The target is an HPt domain-containing protein from Hydrogenovibrio.

Target sequence: MLKEVIGEDLKEILEVFLQTAPGELAAIQQAFDQQDQAGLRLHSHTLKGSAANVGATGLSLQAKKVEDAVKANDLSSVGEDIQQIEETLSAVLQALQDYINKI

Starting minibinder sequence: SEIAAIIVELAREDGNLKFYMLFRVLLRELGEERFIEMIESMTPEEFLEKQKRFNKDYDYDEDDEREVKEAFRRVRERIRELLQ

Structure prediction before any mutation:
Amino acid sequence: MLKEVIGEDLKEILEVFLQTAPGELAAIQQAFDQQDQAGLRLHSHTLKGSAANVGATGLSLQAKKVEDAVKANDLSSVGEDIQQIEETLSAVLQALQDYINKI
Amino acid sequence: SEIAAIIVELAREDGNLKFYMLFRVLLRELGEERFIEMIESMTPEEFLEKQKRFNKDYDYDEDDEREVKEAFRRVRERIRELLQ
């Protein structure tokens, strides 16, 4: 079986997402629970970018909804948006783990 | 490769992958020599255009654009340190 050095290095950069995204979700939830709007914006912005970078477009758009809600000073849907993020992130993490296990 | 390790290290230091995937893809596609040539010859603004083509469905705001250009500068700085 031929392994390319670039392929193995790609695995490592995907693992950065696996390692950090759950913490970003936890930080989003904590910021929401504590009414920390700056934290909510920061961490949702971060998850938006990292999700896009691994091709998780749906997750990225869900994080964008939270970021936009903070910018609009209207947090009425953020609780529901965070629940959607949790479900989608769980599926994305599983899909990425499955992909990494095959390479 | 030490260059691949730099890309991963910077992604971890930022606490997320945030726009570092394109560097890794380009390193894989070009190999080290051509990748270094590209990094040294390209402006941050030109890299931003590459990033937008790489992830064309993503809506880049002003913060994103600044962050992409900063990531480019960080990668270039670290490669220059490596090559000294």

All structures and outcomes described here come from computation, and none has been measured in an experiment.

The first variant puts threonine in place of the binder's Lys18, and it ranks far worse than the starting design. From its loop, the lysine forms a hydrogen bond to the target's His45. Threonine may be too short to do the same, but the variant has no reliable binding pose in which to check this. The starting sequence remains the working design.

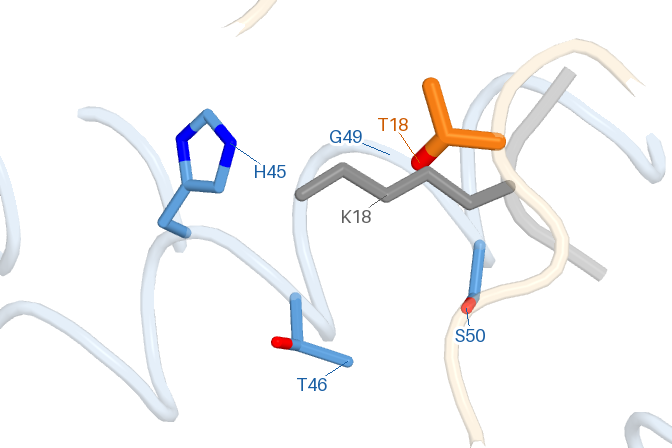
Threonine in place of Lys18 near the target's His45 and Thr46, with the old side chain gray, the new one orange and target residues blue. Dashes in these pictures mark polar contacts in a single prediction; the text goes by what most predictions agree on, which may be fewer bonds.

With asparagine in place of Asp61, in another binder loop, predicted binding is much weaker. The aspartate forms salt bridges with the target's Lys48 and Lys71, although it also lies near the target's like-charged Glu67. The variant cannot be placed with confidence; giving up the negative charge probably costs more in attraction than it saves in repulsion.

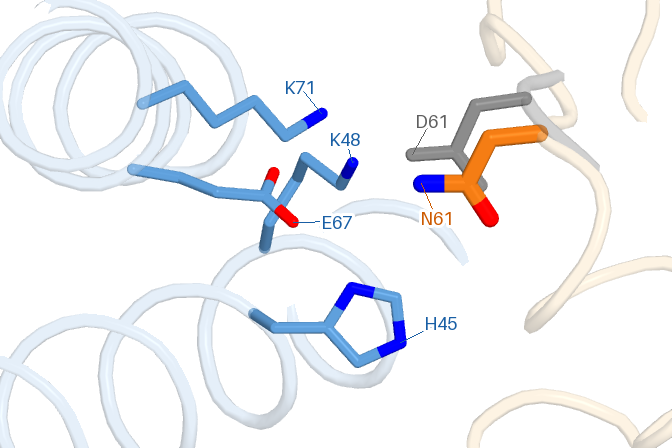
Asparagine in place of Asp61, beside the target's Lys48, Glu67 and Lys71.

Combining threonine in place of Lys18 with asparagine in place of Asp61 gives a far poorer predicted binder. Neither change rescues the other, and the pose is again uncertain.

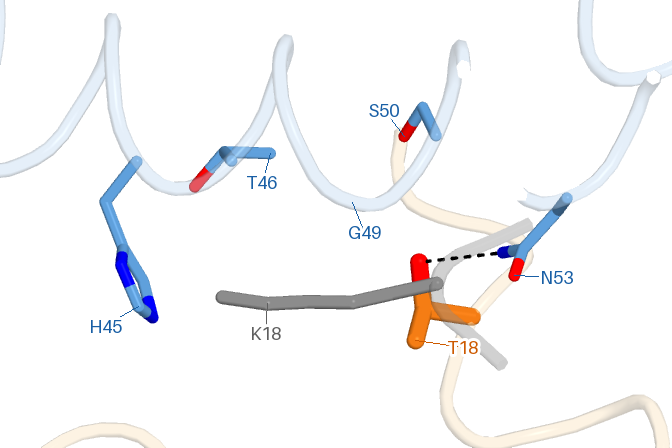
Threonine in place of Lys18, near the target's His45, Ser50 and Asn53.

Leucine in place of the binder's Asn55 is computed to be highly unfavorable. This loop asparagine hydrogen bonds to the backbone of the target's Ala52, which a hydrocarbon side chain cannot do. The starting design may depend on that bond, since no dependable pose emerges with leucine.

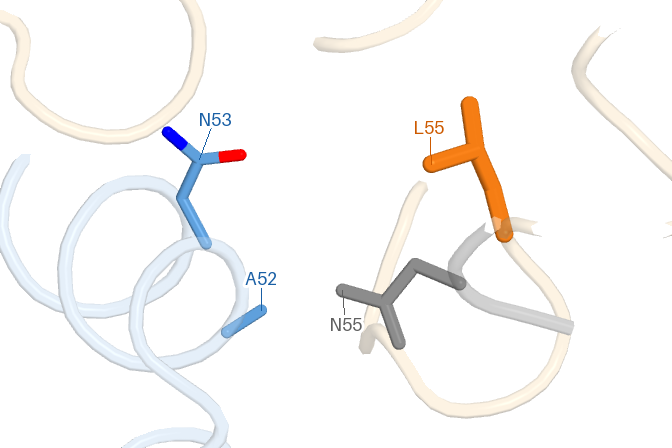
Leucine in place of Asn55, overlaid on the earlier pose beside the target's Ala52 and Asn53.

Glutamine in place of Arg12, in the binder's first helix, leaves predicted binding essentially unchanged. Arginine rests against the target's Val16, whereas glutamine only grazes it. Elsewhere, the binder's Arg28 gains contact with the target's Asp9, and Lys18 loses its bond to the target's His45. These shifts may offset one another, and the change is not kept.

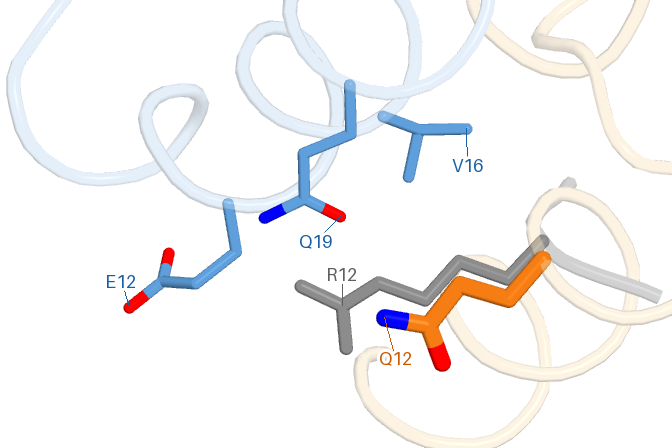
Glutamine in place of Arg12, with the target's Glu12, Val16 and Gln19.

A variant with proline in place of Phe54, in the binder's fourth helix, ranks far worse. Phenylalanine makes only glancing contact with the target's Asn53, yet the variant has no convincing pose. Proline lacks an amide hydrogen and restricts the backbone, so it may distort the helix and the adjoining loop.

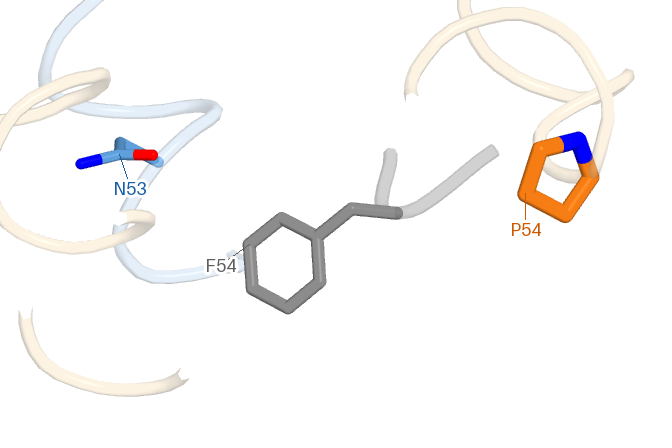
Proline in place of Phe54, overlaid on the earlier pose near the target's Asn53.

With tyrosine in place of Phe19 and leucine in place of Asn55, both in binder loops, predicted binding is greatly reduced. Phe19 just brushes the target's Asn53, and the variant's contacts cannot be read reliably. Leucine alone was already very costly, so this result says little about tyrosine.

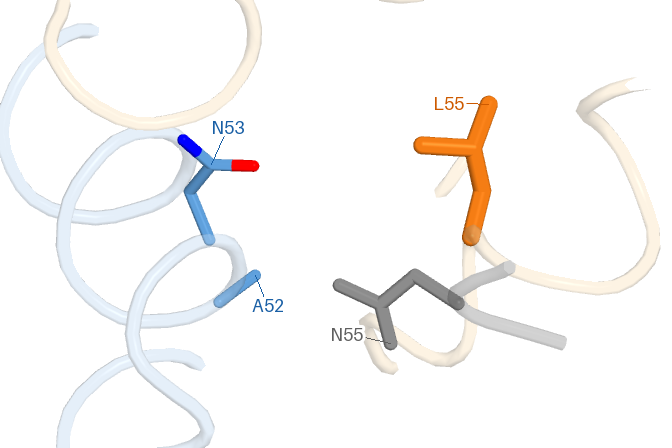
Leucine in place of Asn55, superimposed on the earlier pose with the target's Ala52 and Asn53.

Alanine in place of Leu27, in the binder's second helix, together with valine in place of Asp63, in its fifth, yields a poorer predicted binder. Position 27 has no persistent target contact in either form. Asp63 skims the target's Arg41 and His45, while valine settles against His45. That added contact does not explain the decline; lost packing within the binder or the lost charge might, but the two changes cannot be separated.

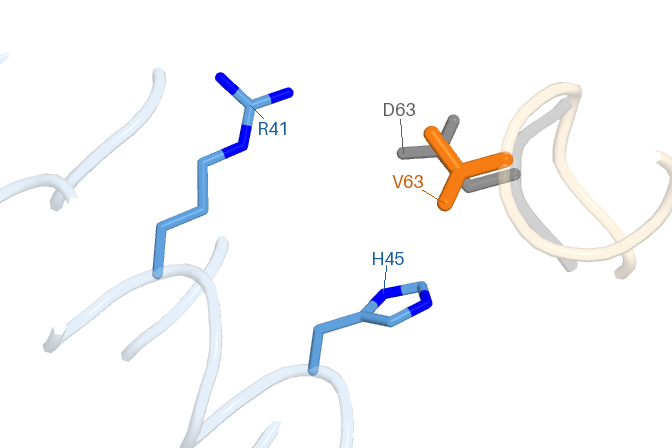
Valine in place of Asp63, beside the target's Arg41 and His45.

The next variant has isoleucine in place of Leu17 and tyrosine in place of Phe19, in the same binder loop, and predicted binding is improved. Leucine contacts the target's Ile13, Asn53 and Val54. Isoleucine keeps these and adds Val16, Phe17 and Ser50, suggesting that its differently branched shape better fits this largely hydrophobic patch. Tyrosine makes no lasting target contact.

The backbone hydrogen bond to the target's Asn53 now comes from binder residue 18 instead of 17, and the binder's Gly15 gains one to the target's Thr20, while Asn55 loses its bond to the target's Ala52. The contacts point toward isoleucine, but no variant isolates it. Both changes enter the working design.

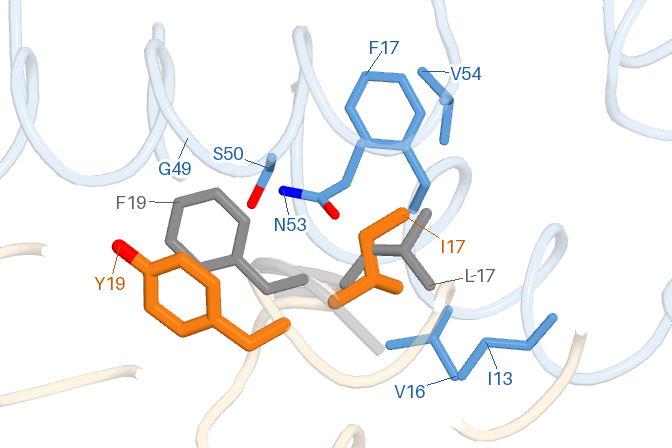
Isoleucine in place of Leu17 and tyrosine in place of Phe19, with the target's Ile13, Val16, Phe17, Asn53 and Val54.

On this background, threonine in place of Lys18 makes predicted binding much weaker. Lysine lies along the target's Thr46, Gly49 and Ser50. Threonine hydrogen bonds to the backbone of the latter two but packs against Gly49 alone. The binder also loses hydrogen bonds from Gly15 and Gln51, though its Asp63 gains a salt bridge to the target's Arg41. The new polar contacts apparently cannot make up for these losses.

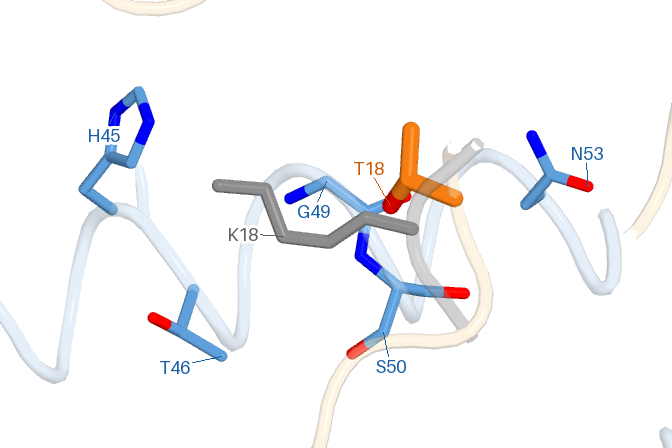
Threonine in place of Lys18, facing the target's Thr46, Gly49 and Ser50.

Given leucine in place of Asn55, the working design ranks far worse. Here the asparagine hydrogen bonds to the target's Asn53. The variant has no trustworthy pose, so this polar link may still be needed.

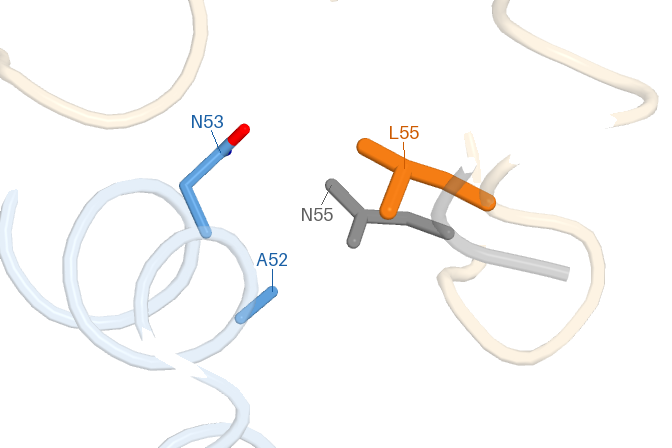
Leucine in place of Asn55, laid over the earlier pose next to the target's Ala52 and Asn53.

Pairing threonine in place of Lys18 with glutamate in place of Lys50, in the binder's fourth helix, is computed to be unfavorable. Threonine again trades packing for bonds to the target's backbone, and neither side chain at binder position 50 holds a target contact. Despite some gains elsewhere, the binder's Gln51 and Asn55 lose their bonds to the target's Asn53. The decline is smaller than with threonine alone, so glutamate may soften it indirectly, but neither change is kept.

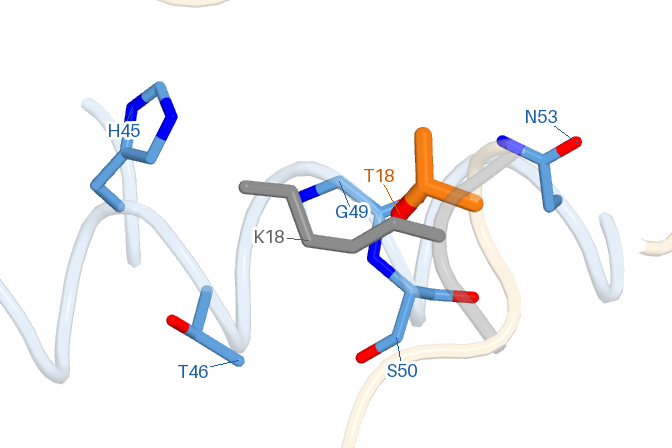
Threonine in place of Lys18, alongside the target's Gly49, Ser50 and Asn53.

Leucine in place of Phe72, in the binder's fifth helix, produces a better predicted binder. Neither residue is in steady contact with the target, so there is no direct explanation. The binder's Phe54 now meets the target's Val5 and its Asp63 pairs with the target's Arg41, while its Gln51 loses a hydrogen bond. A shift in helix packing could be responsible. Leu72 joins the working design.

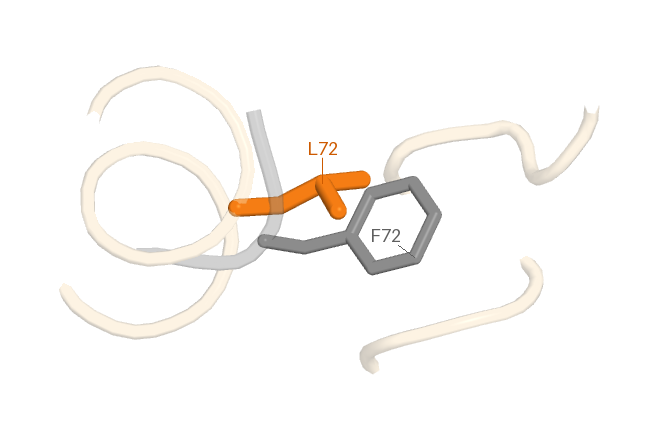
Leucine in place of Phe72, with no target residue near enough to be drawn.

When this design receives threonine in place of Lys18, predicted binding is sharply reduced. Lysine bonds to the target's His45 and lies against Thr46, Gly49 and Ser50. Of this packing, threonine retains only Gly49, and it bonds to the backbone of Ser50 instead of to His45. Other hydrogen bonds appear, but the binder's Gly15 loses its link to the target's Thr20. Lysine's reach again seems important.

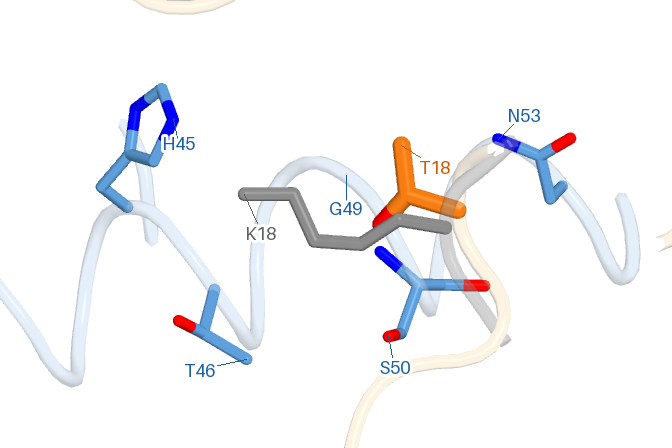
Threonine in place of Lys18, shown with the target's His45, Thr46, Gly49 and Ser50.

With leucine in place of Asn55 in the same working design, predicted binding is stronger. Leucine gives up the hydrogen bond to the target's Asn53 and rests on the target's Ala52, a suitably nonpolar partner. The binder's Gln51 takes up bonding to Asn53, which may compensate, although the Lys18 bond to the target's His45 and the recent contacts of Phe54 and Asp63 disappear. The change is carried forward. This variant differs from the previous Leu55 variant only by Leu72, showing that a residue away from the interface can reverse the predicted effect of one within it.

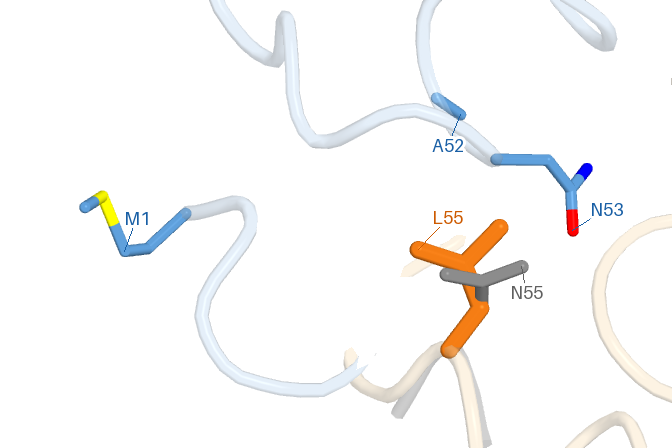
Leucine in place of Asn55, with the target's Met1, Ala52 and Asn53.

A variant carrying threonine in place of Lys18 and leucine in place of Met21, in the binder's second helix, ranks worse. Threonine loses packing against the target's Thr46 and Ser50, along with the backbone bond to Asn53. Methionine contacts the target's Ile13 and Leu14, whereas leucine exchanges Leu14 for Asn53. Threonine's earlier results make it a plausible cause, but leucine's own effect is unknown.

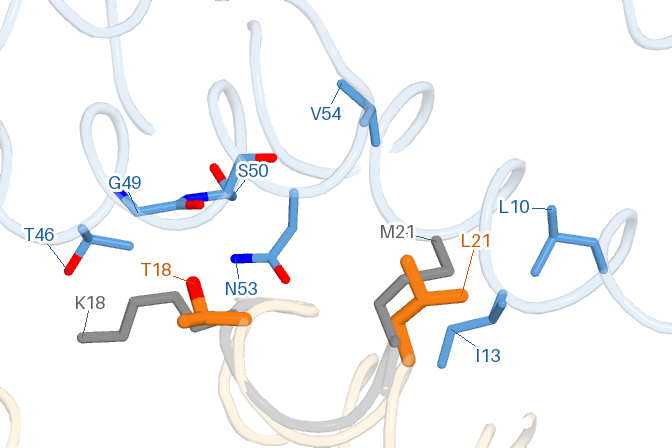
Threonine in place of Lys18 and leucine in place of Met21, near the target's Ile13, Gly49, Ser50 and Asn53.

The best design carries Ile17, Tyr19, Leu55 and Leu72. It ranks far better than the start, and its interface is predicted with confidence.

Final sequence: SEIAAIIVELAREDGNIKYYMLFRVLLRELGEERFIEMIESMTPEEFLEKQKRFLKDYDYDEDDEREVKEALRRVRERIRELLQ

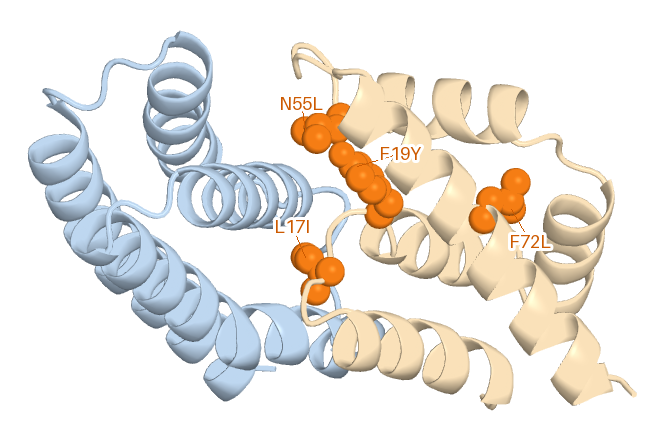
The final complex, with the target pale blue, the binder pale orange and the side chains that differ from the start as orange spheres.

The predictions favor a binder that covers the target's hydrophobic patch, with Val8 and Met21 against the target's Ile13, and Ile17 (tested only alongside Tyr19) against its Val16, Phe17 and Val54. They favor a long lysine at binder position 18, lying across the target's Thr46, Gly49 and Ser50, in a loop whose backbone bonds to the target's Thr20 and Asn53. Complementary charges complete the interface: the binder's Arg24 and Arg28 pair with the target's Asp9, and its Asp61 and Asp64 with the target's Lys71 and Lys48. Leucine at binder position 55 is favored only with Leu72 present; in the other backgrounds tried, asparagine is strongly preferred. The predictions argue against threonine at position 18 and, as tested in the starting design, against neutralizing Asp61 or placing proline at helical position 54.